Scientist: The target is a DUF4286 family protein from an Actinomycetes bacterium.

Target sequence: MDMSTQDPFFVAGFDVTADADTEFNEWYDSVHIPDALGIGGFRSVTRLVRAGEYDNTFGPKYLNLYQVSSQSDFEAGWDTDYRRASSADFNRWGPSLRNGHVGLYVPFER

Starting binder: MKNYKRKFTPEELKAAKKELKKLAKQIEEAKASKGDKEEKKKEIIELQKQYNRLAYHIKLSEAN

Predicted complex (target, then binder):
Amino acid sequence: MDMSTQDPFFVAGFDVTADADTEFNEWYDSVHIPDALGIGGFRSVTRLVRAGEYDNTFGPKYLNLYQVSSQSDFEAGWDTDYRRASSADFNRWGPSLRNGHVGLYVPFER
Amino acid sequence: MKNYKRKFTPEELKAAKKELKKLAKQIEEAKASKGDKEEKKKEIIELQKQYNRLAYHIKLSEAN
């Protein structure tokens, strides 16, 4: 492993309303993930679900961690019509999503 | 739209790989076609989505 460079992650987190939860996740796994992994720079994804409520816990029920090859590759892929079409498809679920947050995260260095 | 809920059987996997080659050809034909730039772009994006969805499920079906 190159200890001076670690891959950044694009993190997408959100809650889903109870009535849409099953259908949304089926769509996300079978349709959105393969669409998203077609974006330049996106290498893989790990889906996580929050495993309970503990003192001082907060944050979304679902986290989707997309490993990207570099910040510059992410930025290049993000500014494409392919990515915008993928985002538009995702945004149609807006009425069923709550507390959504997305962002690129890079290694924290001093 | 197709919903790939379970792994392909070996026979389905063979057919899926043929379909993937067909999609790749359709994408190249769309890129080379003449016509409205915006309609052509939309067609190419839709074909790319179909390609990526099928390729992903093929990969999942081949994984242990």

Colleague: Every structure and binding outcome here is a computed prediction, not a measurement.

Scientist: True or false: K5Y+F8Y makes a weaker predicted binder.

Colleague: False; predicted binding barely shifts. In the binder's opening loop, Lys5's salt bridge to target Glu26 gives way to a hydrogen bond from Tyr5 to target Ser30's backbone, perhaps an even trade. Position 8 makes no lasting contact either way. The parent sequence stays.

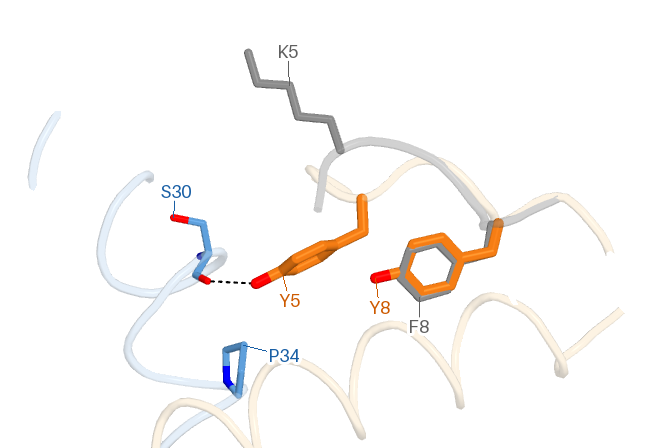
K5Y+F8Y near target Ser30 and Pro34, with old side chains gray, new ones orange and target residues blue. Only one of the repeated predictions is pictured each time, with dashes for its possible hydrogen bonds; the text goes by what most predictions agree on, which may be fewer bonds.

Scientist: True or false: Y4R+K5H changes predicted binding very little.

Colleague: False; it deteriorates sharply, with no reliable placement on the target. Binder Tyr4 only grazes target Ser30, but histidine at 5, shorter than lysine and mostly neutral, may fail to replace the Glu26 salt bridge.

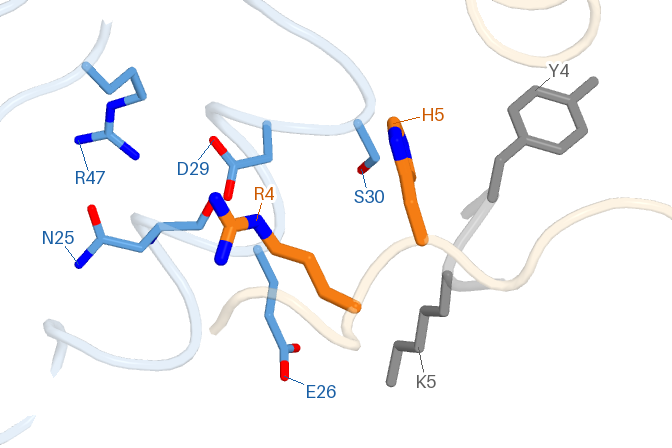
Y4R+K5H overlaid on the parent's pose near target Glu26, Asp29 and Ser30.

Scientist: Does N3P+R53D+Y56H lose or gain affinity?

Colleague: It loses heavily in the prediction, and its position becomes uncertain. In the parent, Asn3 hydrogen-bonds to target Ser30. On the binder's second helix, Arg53 pairs with target Asp35, and Tyr56 covers the target's Ile33, Pro34 and Leu37. Aspartate at 53 plausibly repels Asp35, though any of these edits could contribute.

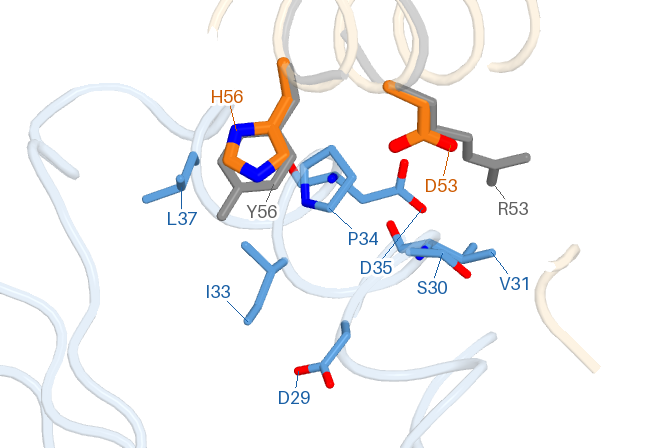
R53D and Y56H overlaid on the parent's pose near target Ile33, Pro34, Asp35 and Leu37.

Scientist: Say whether N3L+K41R hurts or helps.

Colleague: It hurts predicted binding. Arg41, on the second helix, preserves lysine's salt bridge to target Asp81. Leu3 only brushes the target and lacks asparagine's hydrogen bond to Ser30. That is a possible cause, although K5Y+F8Y loses the same bond without harm.

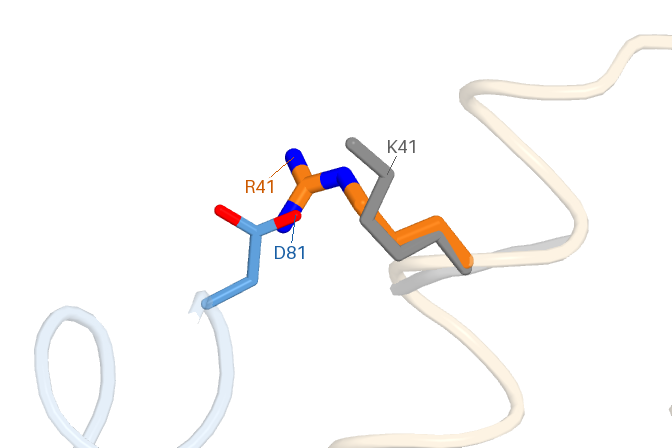
K41R beside target Asp81.

Scientist: True or false: K41R+I45K weakens predicted binding.

Colleague: True, severely, and no dependable complex emerges. Binder Ile45 rests against target Asp81 and Tyr82. Since Arg41 can keep its salt bridge, I suspect the charge replacing that hydrophobic contact, but it isn't tested alone.

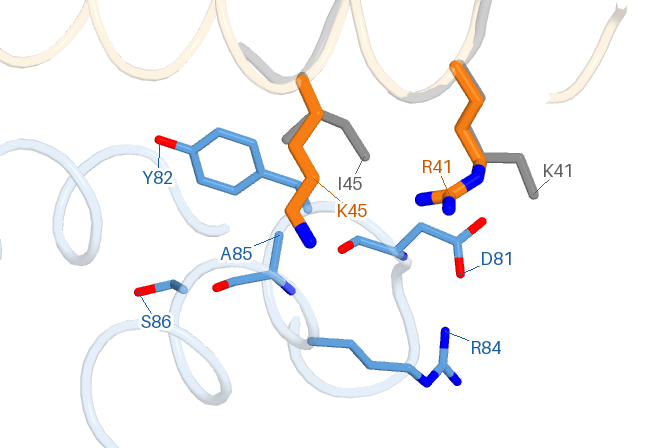
K41R+I45K overlaid on the parent's pose near target Asp81, Tyr82 and Ala85.

Scientist: True or false: K5Y+K22E leaves predicted binding nearly unchanged.

Colleague: False; it improves, and this becomes the parent sequence. Tyr5 again trades the Glu26 salt bridge for the target's Ser30 backbone, and now also leans on Pro34. The binder shifts, its Met1 and Tyr4 gaining contact with target Asp29. Position 22, on the first helix, has no stable contact before or after, so the contacts don't fully explain why this pairing outdoes K5Y+F8Y.

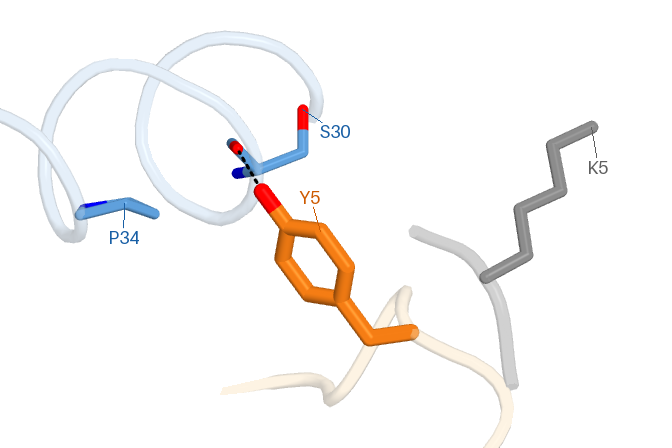
K5Y near target Ser30 and Pro34, with the old binder overlaid on the new pose.

Scientist: Does K2E+K49Q+Y56A lose or gain affinity against that parent?

Colleague: It loses a great deal of predicted affinity. Ala56 keeps target Pro34 but gives up tyrosine's reach to Ile33 and Leu37, probably leaving that hydrophobic patch exposed. Gln49, on the second helix, swaps lysine's salt bridge with target Asp89 for contact with Asp35 and Tyr82. Glu2 loses a faint touch on target Asp29, and binder Tyr5 lets go of Ser30's backbone and Pro34.

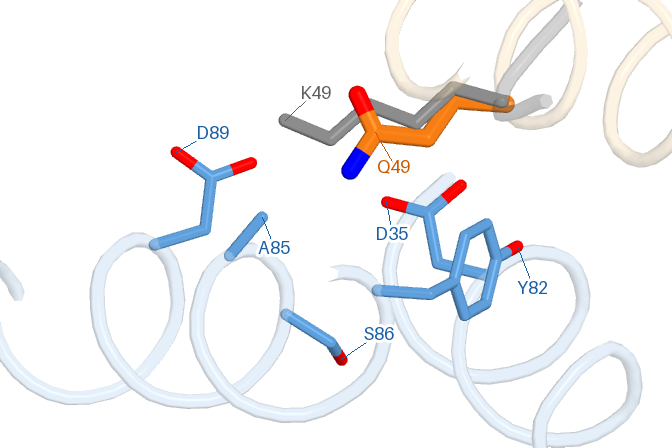
K49Q among target Asp35, Tyr82 and Asp89.

Scientist: Does K2V+R53A hurt or help?

Colleague: It hurts badly in the model, which can't place the binder with confidence. Binder Lys2 hardly meets the target, whereas Arg53 lies against target Pro34 and pairs with Asp35. Alanine has neither that reach nor that charge, making it the likelier cause.

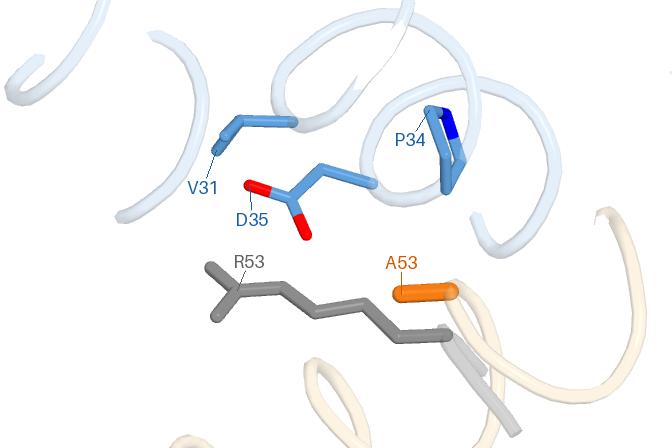
R53A near target Val31, Pro34 and Asp35.

Scientist: True or false: K2L+Y4K makes a weaker predicted binder.

Colleague: True, much weaker. Binder Tyr4 spreads across the target's Glu26, Asp29 and Ser30, while Lys4 merely skims Asp29 and Leu2 makes no lasting contact. Binder Tyr5 also leaves Pro34. Nearby acids evidently don't guarantee lysine a salt bridge.

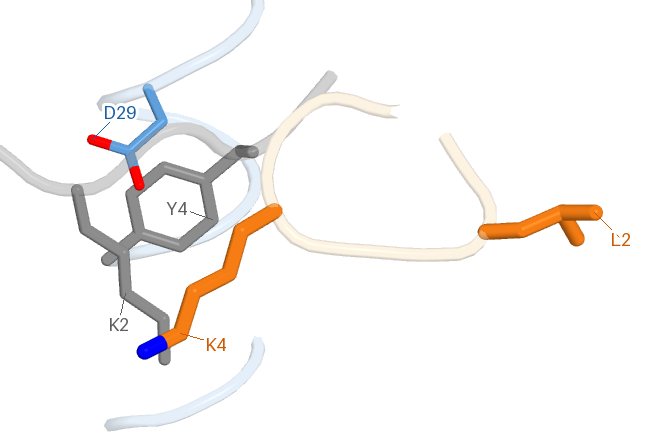
K2L+Y4K near target Asp29, with the old binder overlaid on the new pose.

Scientist: True or false: M1E+Y5F changes predicted binding very little.

Colleague: False; it falls steeply, leaving the binder's placement unresolved. Binder Met1 nestles among target Asp29, Ile33, Val45 and Arg47, a partly hydrophobic site that may not suit glutamate. Phe5 lacks the hydroxyl that could bond to target Ser30's backbone. Either might be responsible.

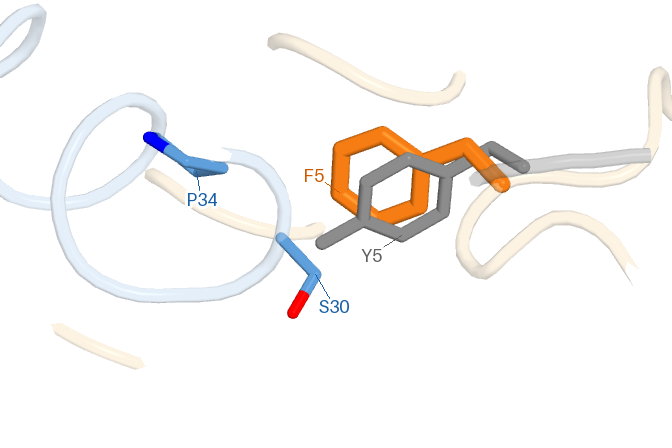
Y5F overlaid on the parent's pose near target Ser30 and Pro34.

Scientist: Does K41L+Q48M lose or gain affinity?

Colleague: Neither, as predicted, so the parent sequence stays. Leu41 touches target Asp81 as lysine does, and Met48, also on the second helix, takes over glutamine's contact with target Tyr82. Lys41 has no salt bridge in this parent, which may make its charge dispensable.

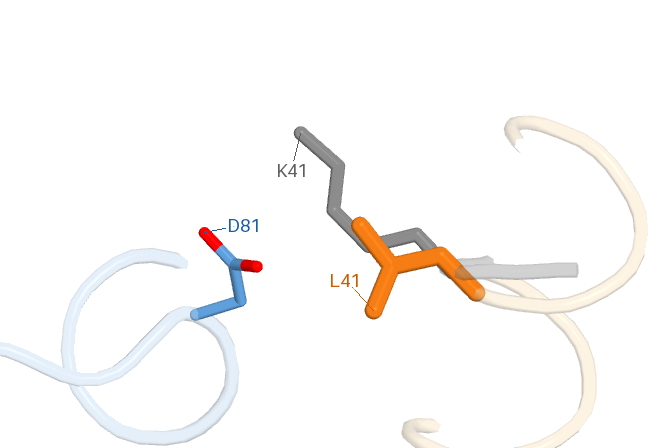
K41L beside target Asp81.

Scientist: Say whether I45L+K49F+N52L hurts or helps.

Colleague: It hurts greatly, and the predicted arrangement is unreliable. Leucine cannot reproduce binder Asn52's hydrogen bond to target Tyr82, and phenylalanine cannot pair with target Asp89 as Lys49 does. Leu45 also reshapes the contact with target Asp81, Tyr82 and Ala85. The effects can't be separated.

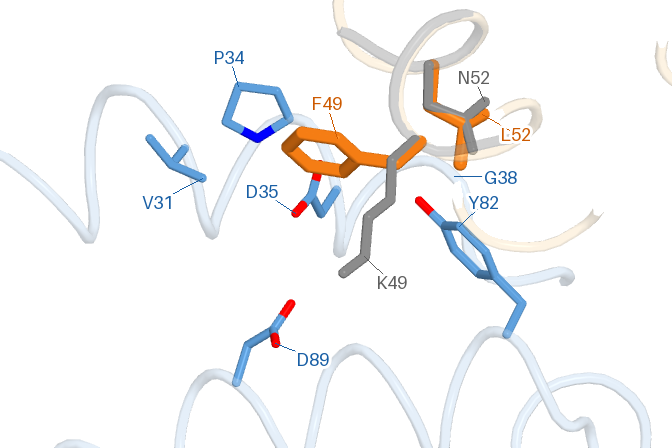
K49F and N52L overlaid on the parent's pose near target Asp35, Gly38, Tyr82 and Asp89.

Scientist: True or false: K2H+Y56W weakens predicted binding.

Colleague: True, by a wide margin. Trp56 retains the target's Ile33, Pro34 and Leu37 and adds a hydrogen bond to Asp29's backbone. But Asp29 loses touch with binder positions 1 and 2, Tyr5 leaves target Pro34, and Ile45 leaves target Ala85. Those scattered losses may outweigh the local gain.

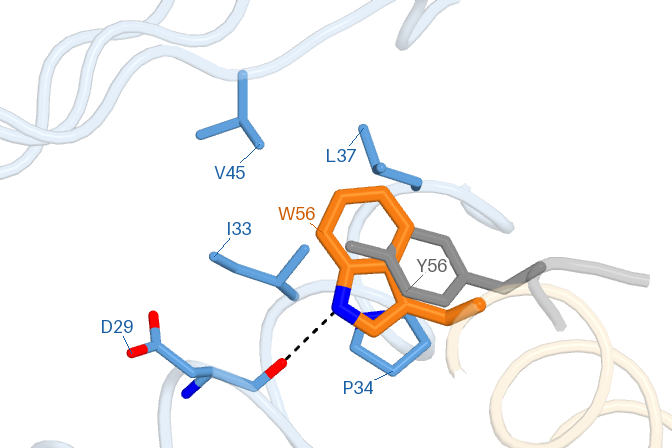
Y56W among target Asp29, Ile33, Pro34 and Leu37.

Scientist: True or false: M1R+Y56W changes predicted binding very little.

Colleague: False; it deteriorates. Arg1 vacates methionine's site, and as the binder shifts, Trp56 extends to target Val45 and Arg47 and bonds to Asp29's backbone. Binder Tyr5 loses its hydrogen bond to Ser30. The larger ring seems unable to make up for the disturbed loop.

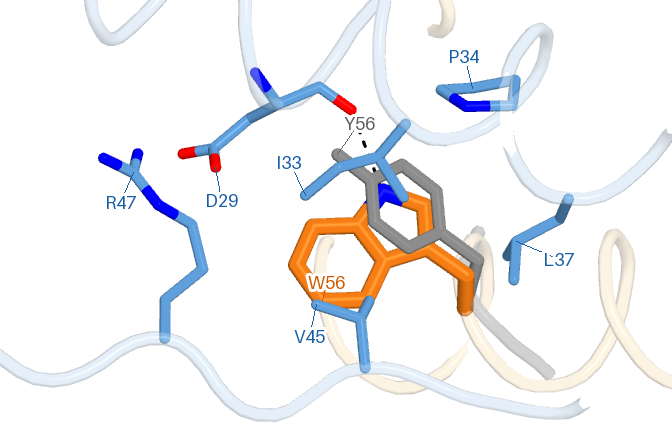
Y56W near target Asp29, Ile33, Val45 and Arg47, with the old binder overlaid on the new pose.

Scientist: Does M1F+Q48R+N52E lose or gain affinity?

Colleague: It loses substantially in the prediction, with no trustworthy docking. Phe1 puts a rigid ring where flexible methionine fits, while Arg48 and Glu52 put charges where neutral amides meet target Tyr82. Any of these could disrupt the fit.

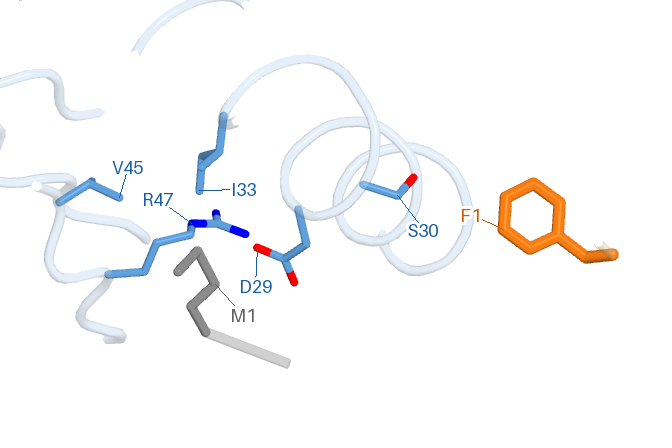
M1F overlaid on the parent's pose near target Asp29, Ile33, Val45 and Arg47.

Scientist: Does Q48M+K49W hurt or help?

Colleague: It helps predicted binding and becomes the parent sequence. Met48 keeps the contact with target Tyr82. Trp49 gives up the Asp89 salt bridge, but lies against target Asp35, Tyr82 and Ala85 and hydrogen-bonds to Ser86. Tryptophan offers both a broad ring and a hydrogen-bond donor. As Q48M changes little alongside K41L, Trp49 is the likelier contributor, though it isn't isolated. The gain comes despite binder Met1 leaving Asp29 and Tyr5 leaving Pro34.

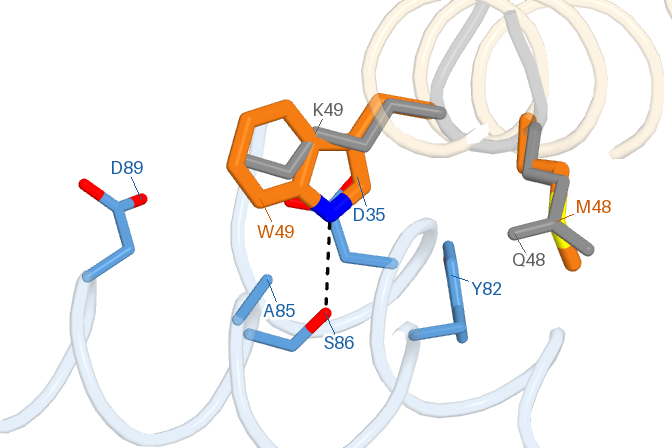
Q48M+K49W near target Asp35, Tyr82, Ala85, Ser86 and Asp89.

Scientist: True or false: Y4V+Y56W+H57R makes a weaker predicted binder.

Colleague: False; it is predicted to be stronger, and becomes the parent sequence. Val4 keeps target Asp29 and Ser30 but drops Glu26. Trp56 covers target Ile33, Pro34 and Leu37 as tyrosine does, and position 57 still has no persistent contact. Binder Ile45 gains target Tyr82, while Asn52 loses Gly38. These contacts don't clearly explain the gain, and Y56W's earlier showings suggest its effect depends on the accompanying residues.

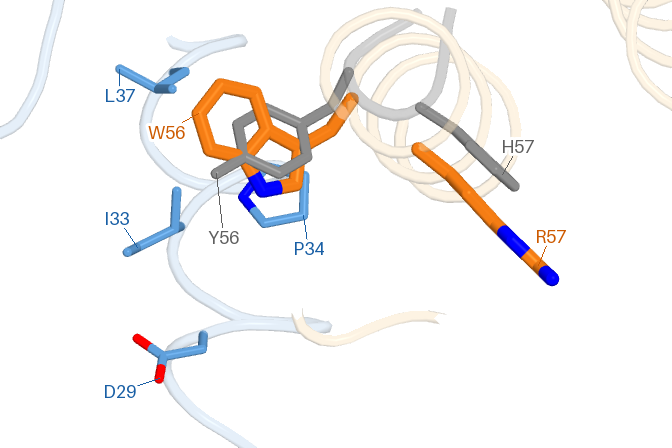
Y56W and H57R near target Asp29, Ile33, Pro34 and Leu37.

Scientist: Which design comes out best overall?

Colleague: This last one, carrying Y4V+K5Y+K22E+Q48M+K49W+Y56W+H57R. It is predicted to bind far better than the start, with a confidently modelled interface.

Final binder: MKNVYRKFTPEELKAAKKELKELAKQIEEAKASKGDKEEKKKEIIELMWQYNRLAWRIKLSEAN

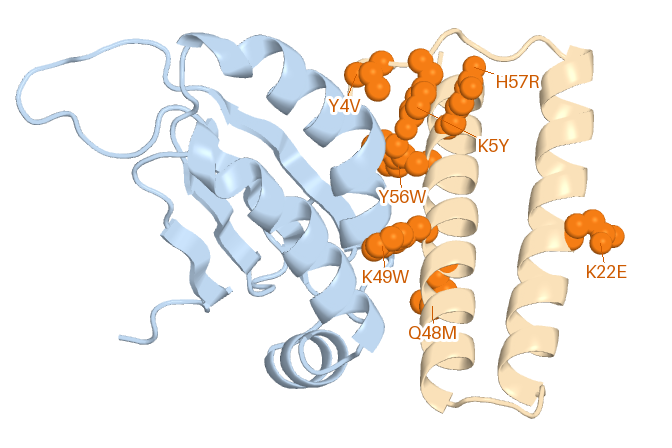
The final complex, with the target pale blue, the binder pale orange and side chains that differ from the start as orange spheres.

Scientist: What does this target want from a binder?

Colleague: The predictions favor a helix bridging two helical patches on the target. Around target Asp81, Tyr82 and Ala85, they favor hydrophobic Ile45, methionine or glutamine at 48, Trp49 reaching Ser86, and Asn52 hydrogen-bonding to Tyr82. Binder position 41 appears to accept lysine or leucine. At the other patch, they favor positive Arg53 against target Asp35 and a large aromatic at 56 over Ile33, Pro34 and Leu37. In the binder's loop, they favor Met1 against target Ile33, an uncharged residue at 4, and Tyr5 bonding to target Ser30's backbone.

They disfavor mutants that put charge at binder positions 1, 4 or 45, replace Asn52 or Arg53, shrink residue 56, or remove Tyr5's hydroxyl. Every edit is tested in combination, so these preferences remain inferences.